# Shaping a nanobody against an enterococcal NTF2-family protein

A helical glutamate stands out in this site: the starting nanobody meets it with a salt bridge, hydrogen bonds and an aromatic ring. Nearby lie more acidic residues and a helix rich in alanine. The target is a nuclear transport factor 2 family protein from an unclassified Enterococcus.

Target sequence: MKKSEETMVLMAYRNHYRWMIEADIEKLEQSLAPTFFLQHMSGLKQEKAVWLAEIASGGMNYLASHEDWVDTKIEGEKAELVGRNKVEAIIHENQGTWRLQLKMSFEKINGQWIILQAIASMY

Starting nanobody (VHH): QVQLVEYGGGSVQAGGYLRLSCVASGSISSILLRGWYRQAPGKERELVASIFSSGSIYYADSVKGRFTISRDNAKNTVYLQMNSLKPEDTAVYYCAAIPRKGKGKLYWGQGTQVTVSS

Computed backbone of the complex, before any changes:
């Protein structure tokens, strides 16, 4: 049970990156809590609707990622994940490669691990 | 080709109410009808209320308890019921939609003026 739940949380993390790169707004939306926010490296919290609009418009344009490291902790129907990817993106017309750490909280809702928030930093 | 058309704007006294609607037409299978934004003179466009595909809802703090968003999927329409209106609610209100997948343009209606007099 613990191993299969860990695999599901890892899949949710990896799908998050895939859907960001594909700009699959519908899949991203379904994977996020209604109160989801992304906390940027600046400390700014960006609400779900605003963040999805940035992905859809290309204001936050994820091009590729390479996963360096990921770790999860699961307690019942809650999970914490820290993931580290090298990310190629164009962010408001600034192209670069970032060593992006995401700290994510999850809750299992109706059999699905839903992302509650993501906190971005560099590693 | 997606078109969004807002209805229901106007002028009311403080404490009054208005109901906005937004009808989507065209290639609506390719979009997610999102909800409502507003832009007051000299300010940035701001999120007011969103309704997500799951039916879950988000409200900006400034409108919680006063505004209600709803959706009729059969009519491709999203509504905003605005109660207890205040002068600071004066703005152009825009209906918004986003693509289901892909990087492209956001979809906006032409906007409808809401003016609340003290």
């Amino acid at each position: 049970m613990k191993k299969s739940e860990e695999t599901m949380v890892l899949m949710a993390y990896r799908n998050h990156y895939r859907w960001m790169i594909e700009a699959d707004i519908e899949k991203l939306e379904q994977s996020l809590a209604p109160t989801f926010f992304l906390q940027h490296m600046s400390g700014l919290k960006q609400e779900k609707a605003v963040w999805l609009a940035e992905i859809a418009s290309g204001g936050m344009n994820y091009l590729a990622s390479h996963e360096d490291w990921v770790d999860t902790k699961i307690e019942g129907e809650k999970a914490e994940l820290v993931g580290r990817n090298k990310v190629e993106a164009i962010i408001h017309e600034n192209q670069g490669t970032w060593r992006l750490q995401l700290k994510m909280s999850f809750e299992k809702i109706n059999g699905q691990w839903i992302i509650l928030q993501a906190i971005a930093s560099m590693y | 080709q997606v078109q969004l058309v807002e209805y229901g704007g106007g002028s009311v006294q403080a404490g009054g109410y208005l109901r906005l609607s937004c009808v989507a037409s065209g290639s609506i299978s390719s979009i997610l009808l999102r909800g409502w934004y507003r832009q007051a003179p000299g300010k940035e466009r701001e999120l007011v209320a969103s309704i997500f595909s799951s039916g879950s809802i988000y409200y900006a703090d400034s409108v919680k308890g006063r505004f209600t968003i709803s959706r009729d999927n059969a009519k491709n329409t999203v509504y905003l019921q605005m109660n207890s209106l205040k002068p600071e609610d004066t703005a152009v209100y825009y209906c918004a939609a986003i693509p289901r997948k892909g990087k492209g343009k956001l979809y906006w209606g032409q906007g409808t003026q809401v003016t609340v007099s003290s």

Every structure here is predicted, and every verdict on binding is computed from those structures, not measured. Numbering runs sequentially along each chain and follows no antibody scheme. Mutations are always in the binder, and each design is compared with the parent, the best design so far, initially the starting nanobody.

## F52->Y

Binder F52, in CDR2, packs against target E29, K48 and A49. Does F52->Y gain or lose predicted affinity relative to the parent?

Result: It loses predicted affinity. Y52 keeps those contacts and adds a hydrogen bond to the backbone of target A49, but binder P99 leaves target A56. Accommodating the hydroxyl may shift the binder enough to outweigh the new bond.

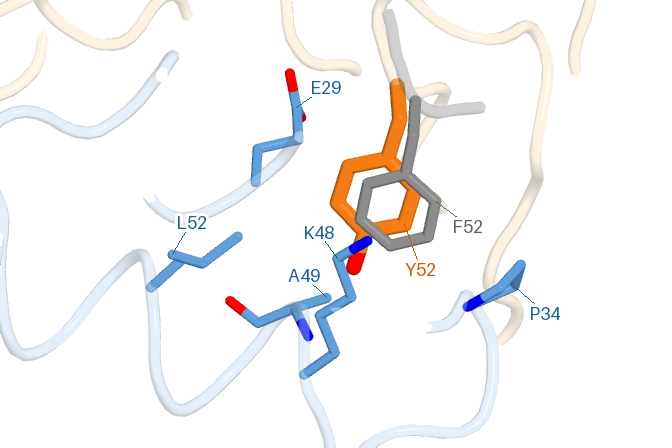
F52->Y near target E29, K48 and A49, with the old side chain gray, the new one orange and target residues blue. These views use one predicted model apiece and draw its polar contacts as dashes; some don't hold up in repeat predictions, and the text doesn't count them.

## Y58->I, P99->R and K101->M

Binder Y58 (CDR2) hydrogen-bonds to target E47. In CDR3, P99 rests on target A56, while K101 forms a salt bridge with E22 and touches D24. Do these mutations improve modelled complementarity?

Result: No, predicted binding worsens greatly, and no reliable complex emerges. Removing a hydroxyl, a loop-stiffening proline or a favorable charge could each contribute.

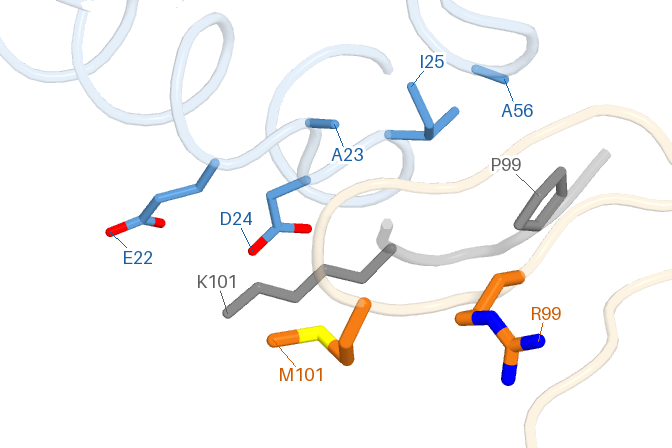
K101->M and P99->R near target E22, D24 and A56.

## L32->W

Binder L32, in CDR1, lies against target I25 and E26. After L32->W, does predicted binding go down?

Result: Yes, steeply. The binder cannot be placed with confidence. The indole is probably too bulky for the space leucine fills against this helix.

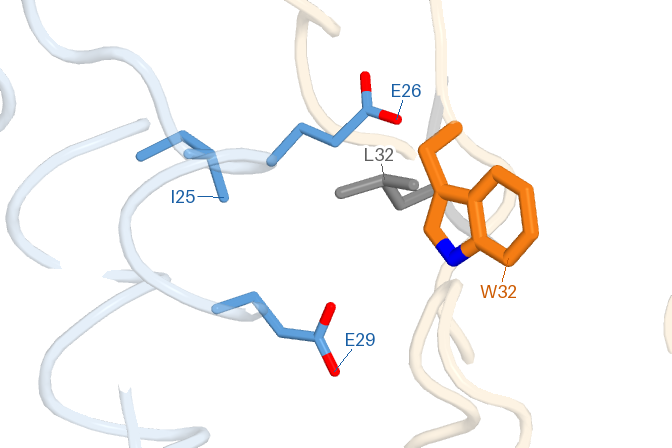
L32->W beside target I25, E26 and E29.

## Y58->F, K103->V and L106->G

Binder Y58 hydrogen-bonds to target E47. In CDR3, K103 hydrogen-bonds to target N61 and the backbones of I21 and Y62, and L106 covers A53 and S57. Suppose you are deciding whether to order this design: should it bind better or worse than the parent?

Result: Far worse, by prediction, with no dependable binding pose. Valine cannot supply lysine's side-chain hydrogen bonds, a plausible cost, although the lost hydroxyl and leucine may matter too.

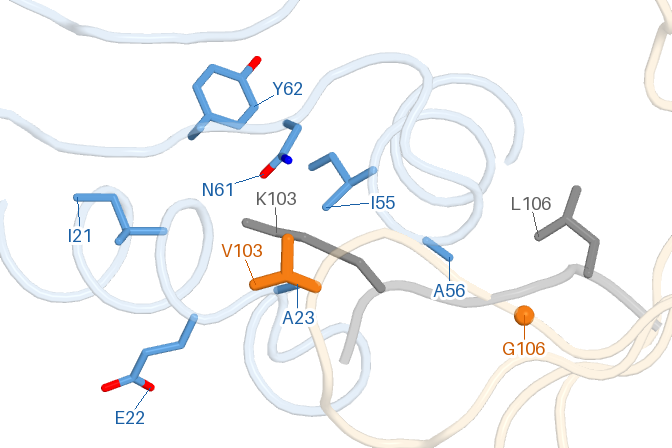
K103->V and L106->G near target I21, A56, N61 and Y62.

## P99->L and L106->V

Binder P99 and L106 both rest on one target helix, at A56 and at A53 and S57 respectively. Is the target expected to be held more firmly after these mutations?

Result: No, much less firmly in the prediction, and the docking is uncertain. Freeing the loop while shortening a packing side chain may unseat CDR3.

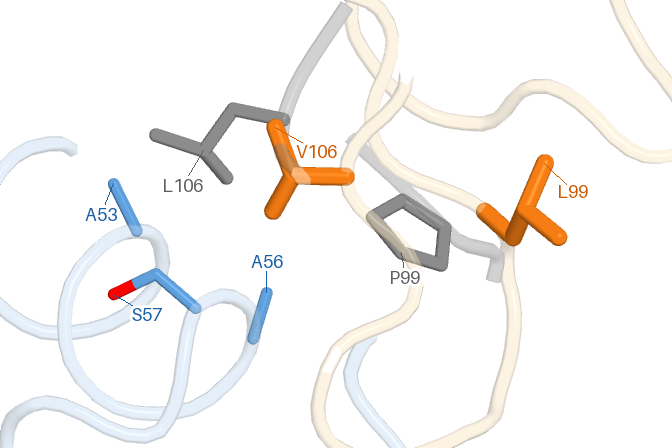
L106->V and P99->L beside target A53, A56 and S57.

## L106->F

Binder L106 contacts the small side chains of target A53 and S57. Explain whether L106->F gains or loses predicted affinity.

Result: It loses a great deal of predicted affinity, leaving no trustworthy pose. Both residues are hydrophobic, so shape is the likely problem: a rigid ring may not settle where leucine does.

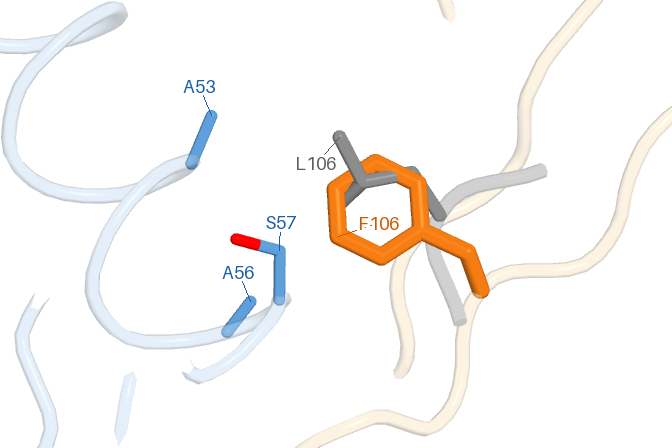
L106->F beside target A53, A56 and S57.

## S53->K

Binder S53, in CDR2, hydrogen-bonds to target E29 through both backbone and side chain. Does S53->K improve the modelled fit?

Result: No, predicted binding worsens. Despite the nearby acid, K53 finds no stable partner. The binder's R34 loses its salt bridge to target E29, its Y58 loses the hydrogen bond to E47, and its D61 comes close to the like-charged E47. The long lysine seems to displace the binder without earning anything back.

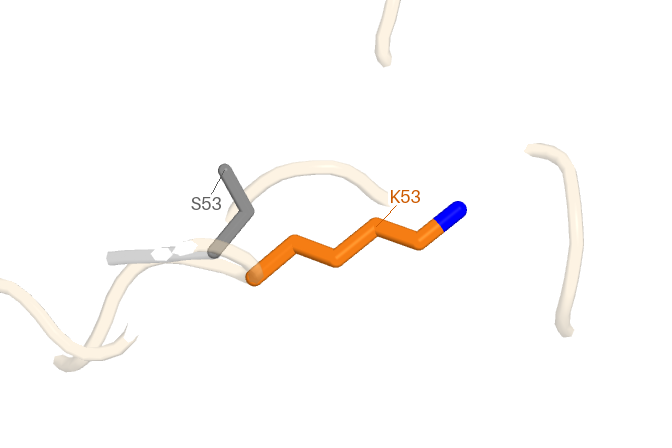
S53->K, with the old binder laid onto the new pose and no target residue close enough to draw.

## K105->G

Binder K105, in CDR3, has no steady contact with the target. Does predicted binding fall after K105->G?

Result: No, it rises sharply, and this design becomes the parent. G105 makes a backbone-to-backbone hydrogen bond with target A56. Binder F52, Y58 and I98 gain packing on target L52, A49 and A53 respectively. Dropping the lysine probably lets the loop settle against that helix. The gain comes even though binder R34 and S53 lose bonds to target E29, and S56 leaves P34.

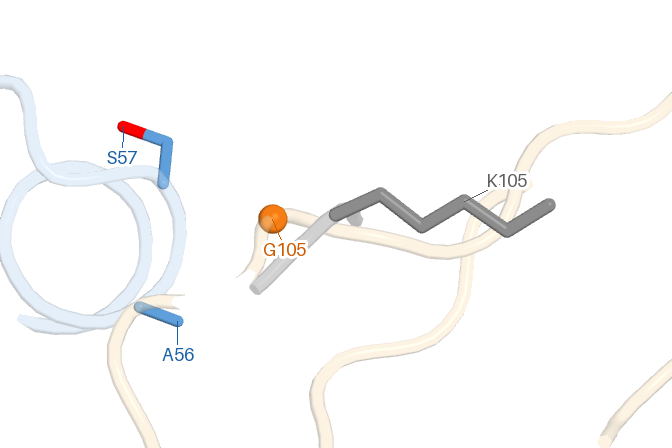
K105->G beside target A56 and S57.

## S54->H

Binder S54, in CDR2, only grazes target E29. If you order S54->H, should you expect better or worse binding than the parent's?

Result: Worse; predicted binding drops. H54 packs against and hydrogen-bonds to target E29, and binder L32 also reaches E29, but I98 loses target I25. The contacts do not clearly explain the decline.

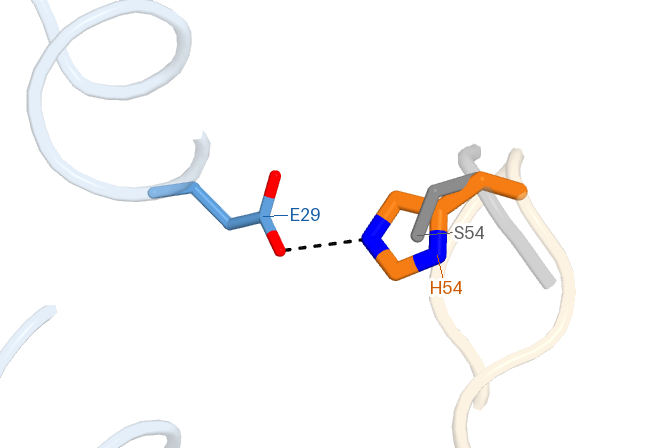
S54->H beside target E29.

## L32->W, I98->V and R100->F

Binder L32 touches target I25 and E26, and I98 (CDR3) touches I25 and A53. R100 (CDR3) makes backbone hydrogen bonds with target I25 and E26, plus a salt bridge with E26. Is this design predicted to grip more firmly?

Result: No, far less firmly, with no credible complex predicted. L32->W is already damaging alone in the starting nanobody, and phenylalanine cannot replace the salt bridge.

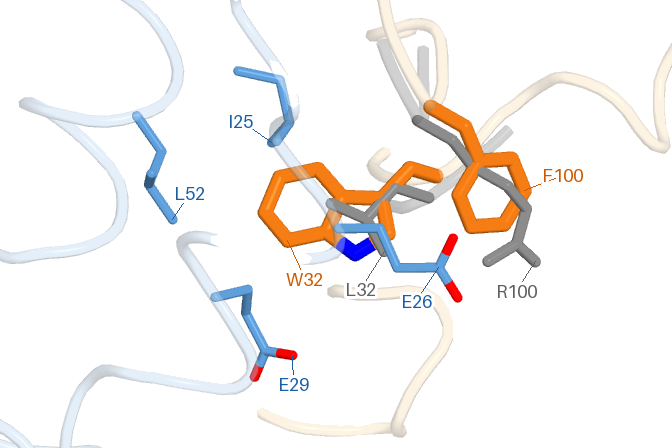
R100->F and L32->W near target I25, E26 and E29.

## Y58->F, I98->G and R100->V

Binder Y58 now packs against target E47 and A49, I98 against I25 and A53, and R100 pairs with E26. Is predicted affinity gained or lost with these mutations?

Result: Much of the predicted affinity is lost, and the binder's position is unresolved. Stripping away hydrophobic packing and a charge pair is a likely cause, but no mutation is isolated.

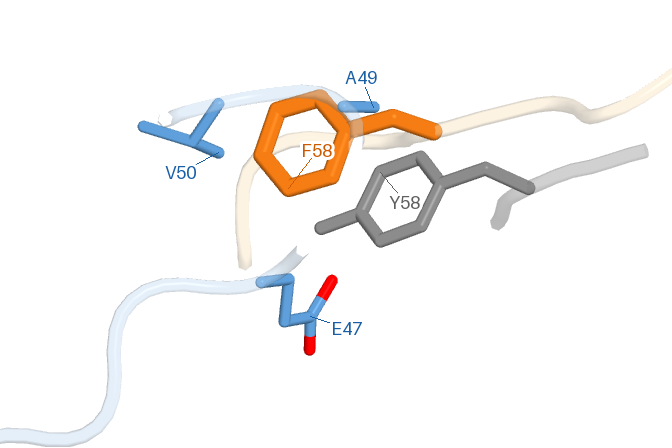
Y58->F beside target E47, A49 and V50.

## R34->M, I98->V and L106->I

Binder R34 (CDR1) no longer holds a steady contact. I98 meets target I25 and A53, while L106 now meets A56 and S57. Do these mutations improve modelled complementarity?

Result: No, predicted binding worsens greatly. M34 finds no partner, V98 merely brushes the target, and I106 keeps S57 but loses A56. Thinner packing may contribute, as may some indirect role of the arginine.

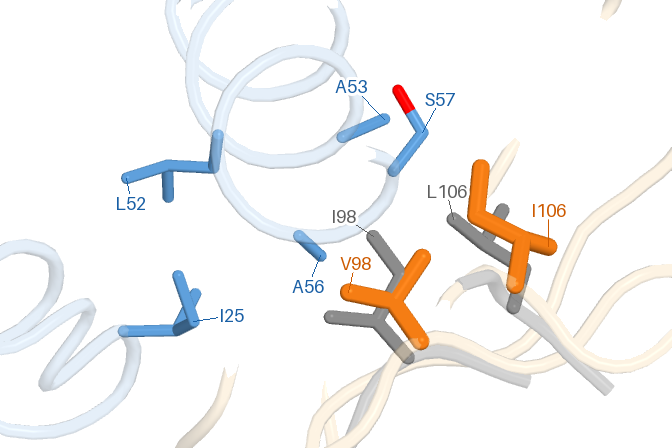
I98->V and L106->I near target I25, A53, A56 and S57.

## S56->N, I98->V and L106->V

Binder S56 (CDR2) has no persistent partner here; I98 touches target I25 and A53, and L106 touches A56 and S57. Does predicted binding go down with these mutations?

Result: Yes, it goes down. N56 only skims target E29 and P34, V98 keeps both contacts, and V106 moves to A53. Binder L32 and P99 gain contacts, but L47 (framework) and Y58 both leave target A49. The shorter residue at 106 may tilt the binder.

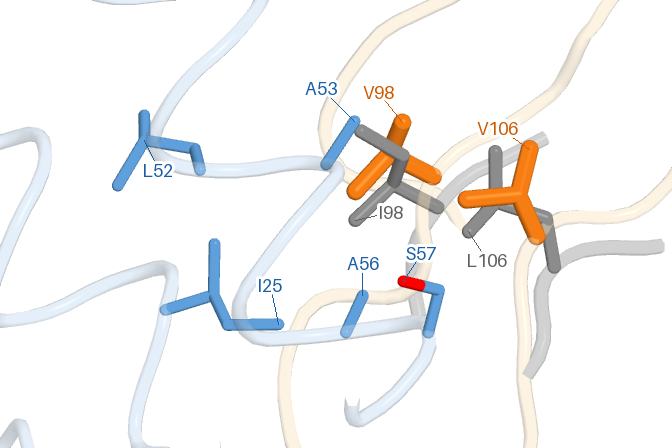
I98->V and L106->V near target I25, A53, A56 and S57.

## F52->Q, R100->V and L106->G

Binder F52 covers target E29, A49 and L52, R100 pairs with E26, and L106 lies on A56 and S57. Before ordering, would you expect this design to bind better or worse?

Result: Far worse in the prediction, which yields no convincing pose. Losing hydrophobic cover and a salt bridge together probably leaves too little support.

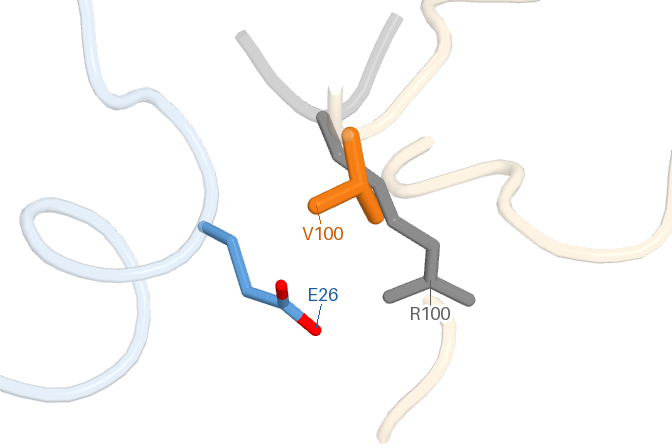
R100->V beside target E26, with the variant laid onto the earlier design's pose.

## S53->T and S56->E

Neither of these CDR2 serines holds a steady target contact in the parent. Do the mutations leave the target more firmly bound in the model?

Result: Yes, more firmly by prediction, and this design becomes the parent. E56 forms a salt bridge with target K48 and packs against P34, despite sitting near the like-charged E29. T53 has no steady contact, and I98 loses target I25. The salt bridge is a plausible source of the gain, though neither mutation is tested alone.

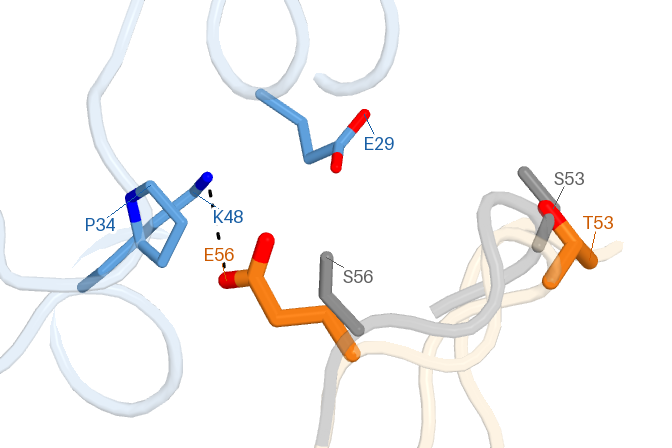
S56->E and S53->T near target E29, P34 and K48.

## E56->N, I98->V and G105->Y

Binder E56 pairs with target K48, I98 touches A53, and G105 hydrogen-bonds to the backbone of A56. Explain whether these mutations raise or lower predicted affinity.

Result: They lower predicted affinity greatly. N56 loses the salt bridge, V98 makes only glancing contact, and binder K103 stops packing against target N61. Y105 keeps the backbone bond, so that bond does not require glycine. The lost charge pair and added bulk are both suspects.

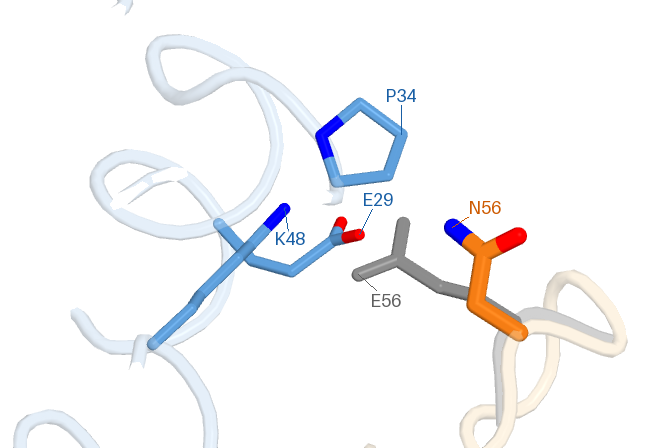
E56->N near target E29, P34 and K48.

## L33->M, I98->V and K103->R

Binder L33 (CDR1) just reaches target A49, and I98 rests on A53. K103 hydrogen-bonds to target I21, N61 and Y62 and lies against A23. Do these mutations improve modelled complementarity?

Result: Yes, predicted binding improves, making this the parent. M33 packs against target A49, V98 keeps A53, and R103 preserves the lysine's contacts. Binder L32 gains target E29, and G104 regains a backbone bond to A56. Methionine's reach or arginine's hydrogen-bonding head may help, but the credit cannot be divided. Valine at 98 is evidently tolerable here.

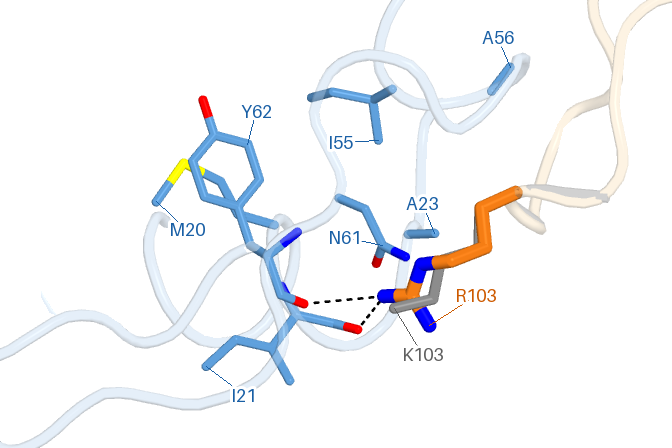
K103->R near target I21, A23, N61 and Y62.

## L32->H, Y58->N and G102->F

Binder L32 lies against target I25, E26 and E29, and Y58 against E47, A49 and V50. G102 (CDR3) makes a backbone hydrogen bond with target A23. Does predicted binding fall after these mutations?

Result: Yes, it falls steeply, and no pose is reliable. More polar replacements may weaken the packing, while phenylalanine could crowd the loop.

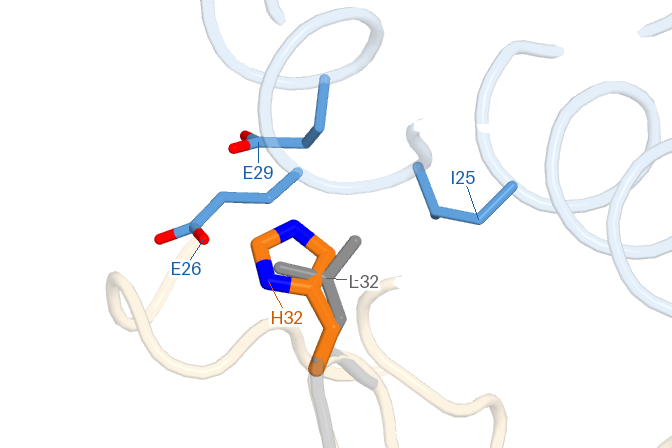
L32->H beside target I25, E26 and E29.

## What this target wants from a binder

The best design carries L33->M, S53->T, S56->E, I98->V, K103->R and K105->G. Its modelled interface is confident, and its predicted binding is far better than the starting nanobody's.

Final sequence: QVQLVEYGGGSVQAGGYLRLSCVASGSISSILMRGWYRQAPGKERELVASIFTSGEIYYADSVKGRFTISRDNAKNTVYLQMNSLKPEDTAVYYCAAVPRKGRGGLYWGQGTQVTVSS

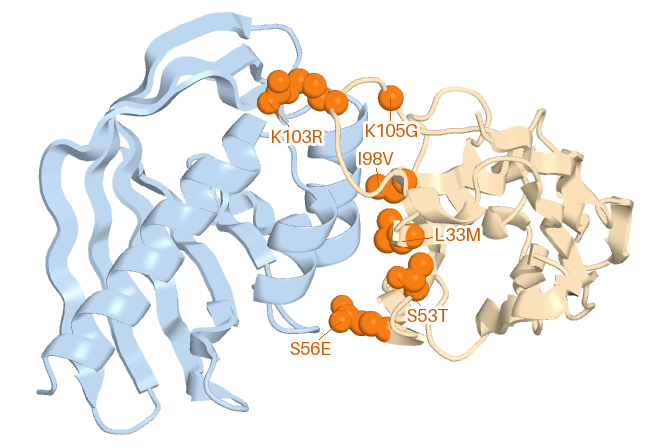
The final complex, with the target pale blue, the binder pale orange and side chains that differ from the start shown as orange spheres.

The predictions favor a CDR3 that lies close to the target, with backbone hydrogen bonds from binder R100 to target I25 and E26, from G102 to A23, and from G104 and G105 to A56. Glycine in place of lysine at 105 is the clearest single gain.

They favor charges with specific partners: binder R100 with target E26, E56 with K48, and a long basic side chain at 103 donating hydrogen bonds to I21, N61 and Y62. For packing, they favor leucine at binder positions 32, 47 and 106, methionine at 33, phenylalanine at 52, tyrosine at 58, and valine or isoleucine at 98. These mostly cover the target helices around I25 and from A49 to S57.

The predictions argue against bulky rings at 32 and 106, and every design that shrinks 106 or replaces Y58 or R100 also fares worse, though always alongside other mutations. Adding polar groups just because a partner is nearby is no sure gain: tyrosine at 52, lysine at 53 and histidine at 54 each lower predicted binding.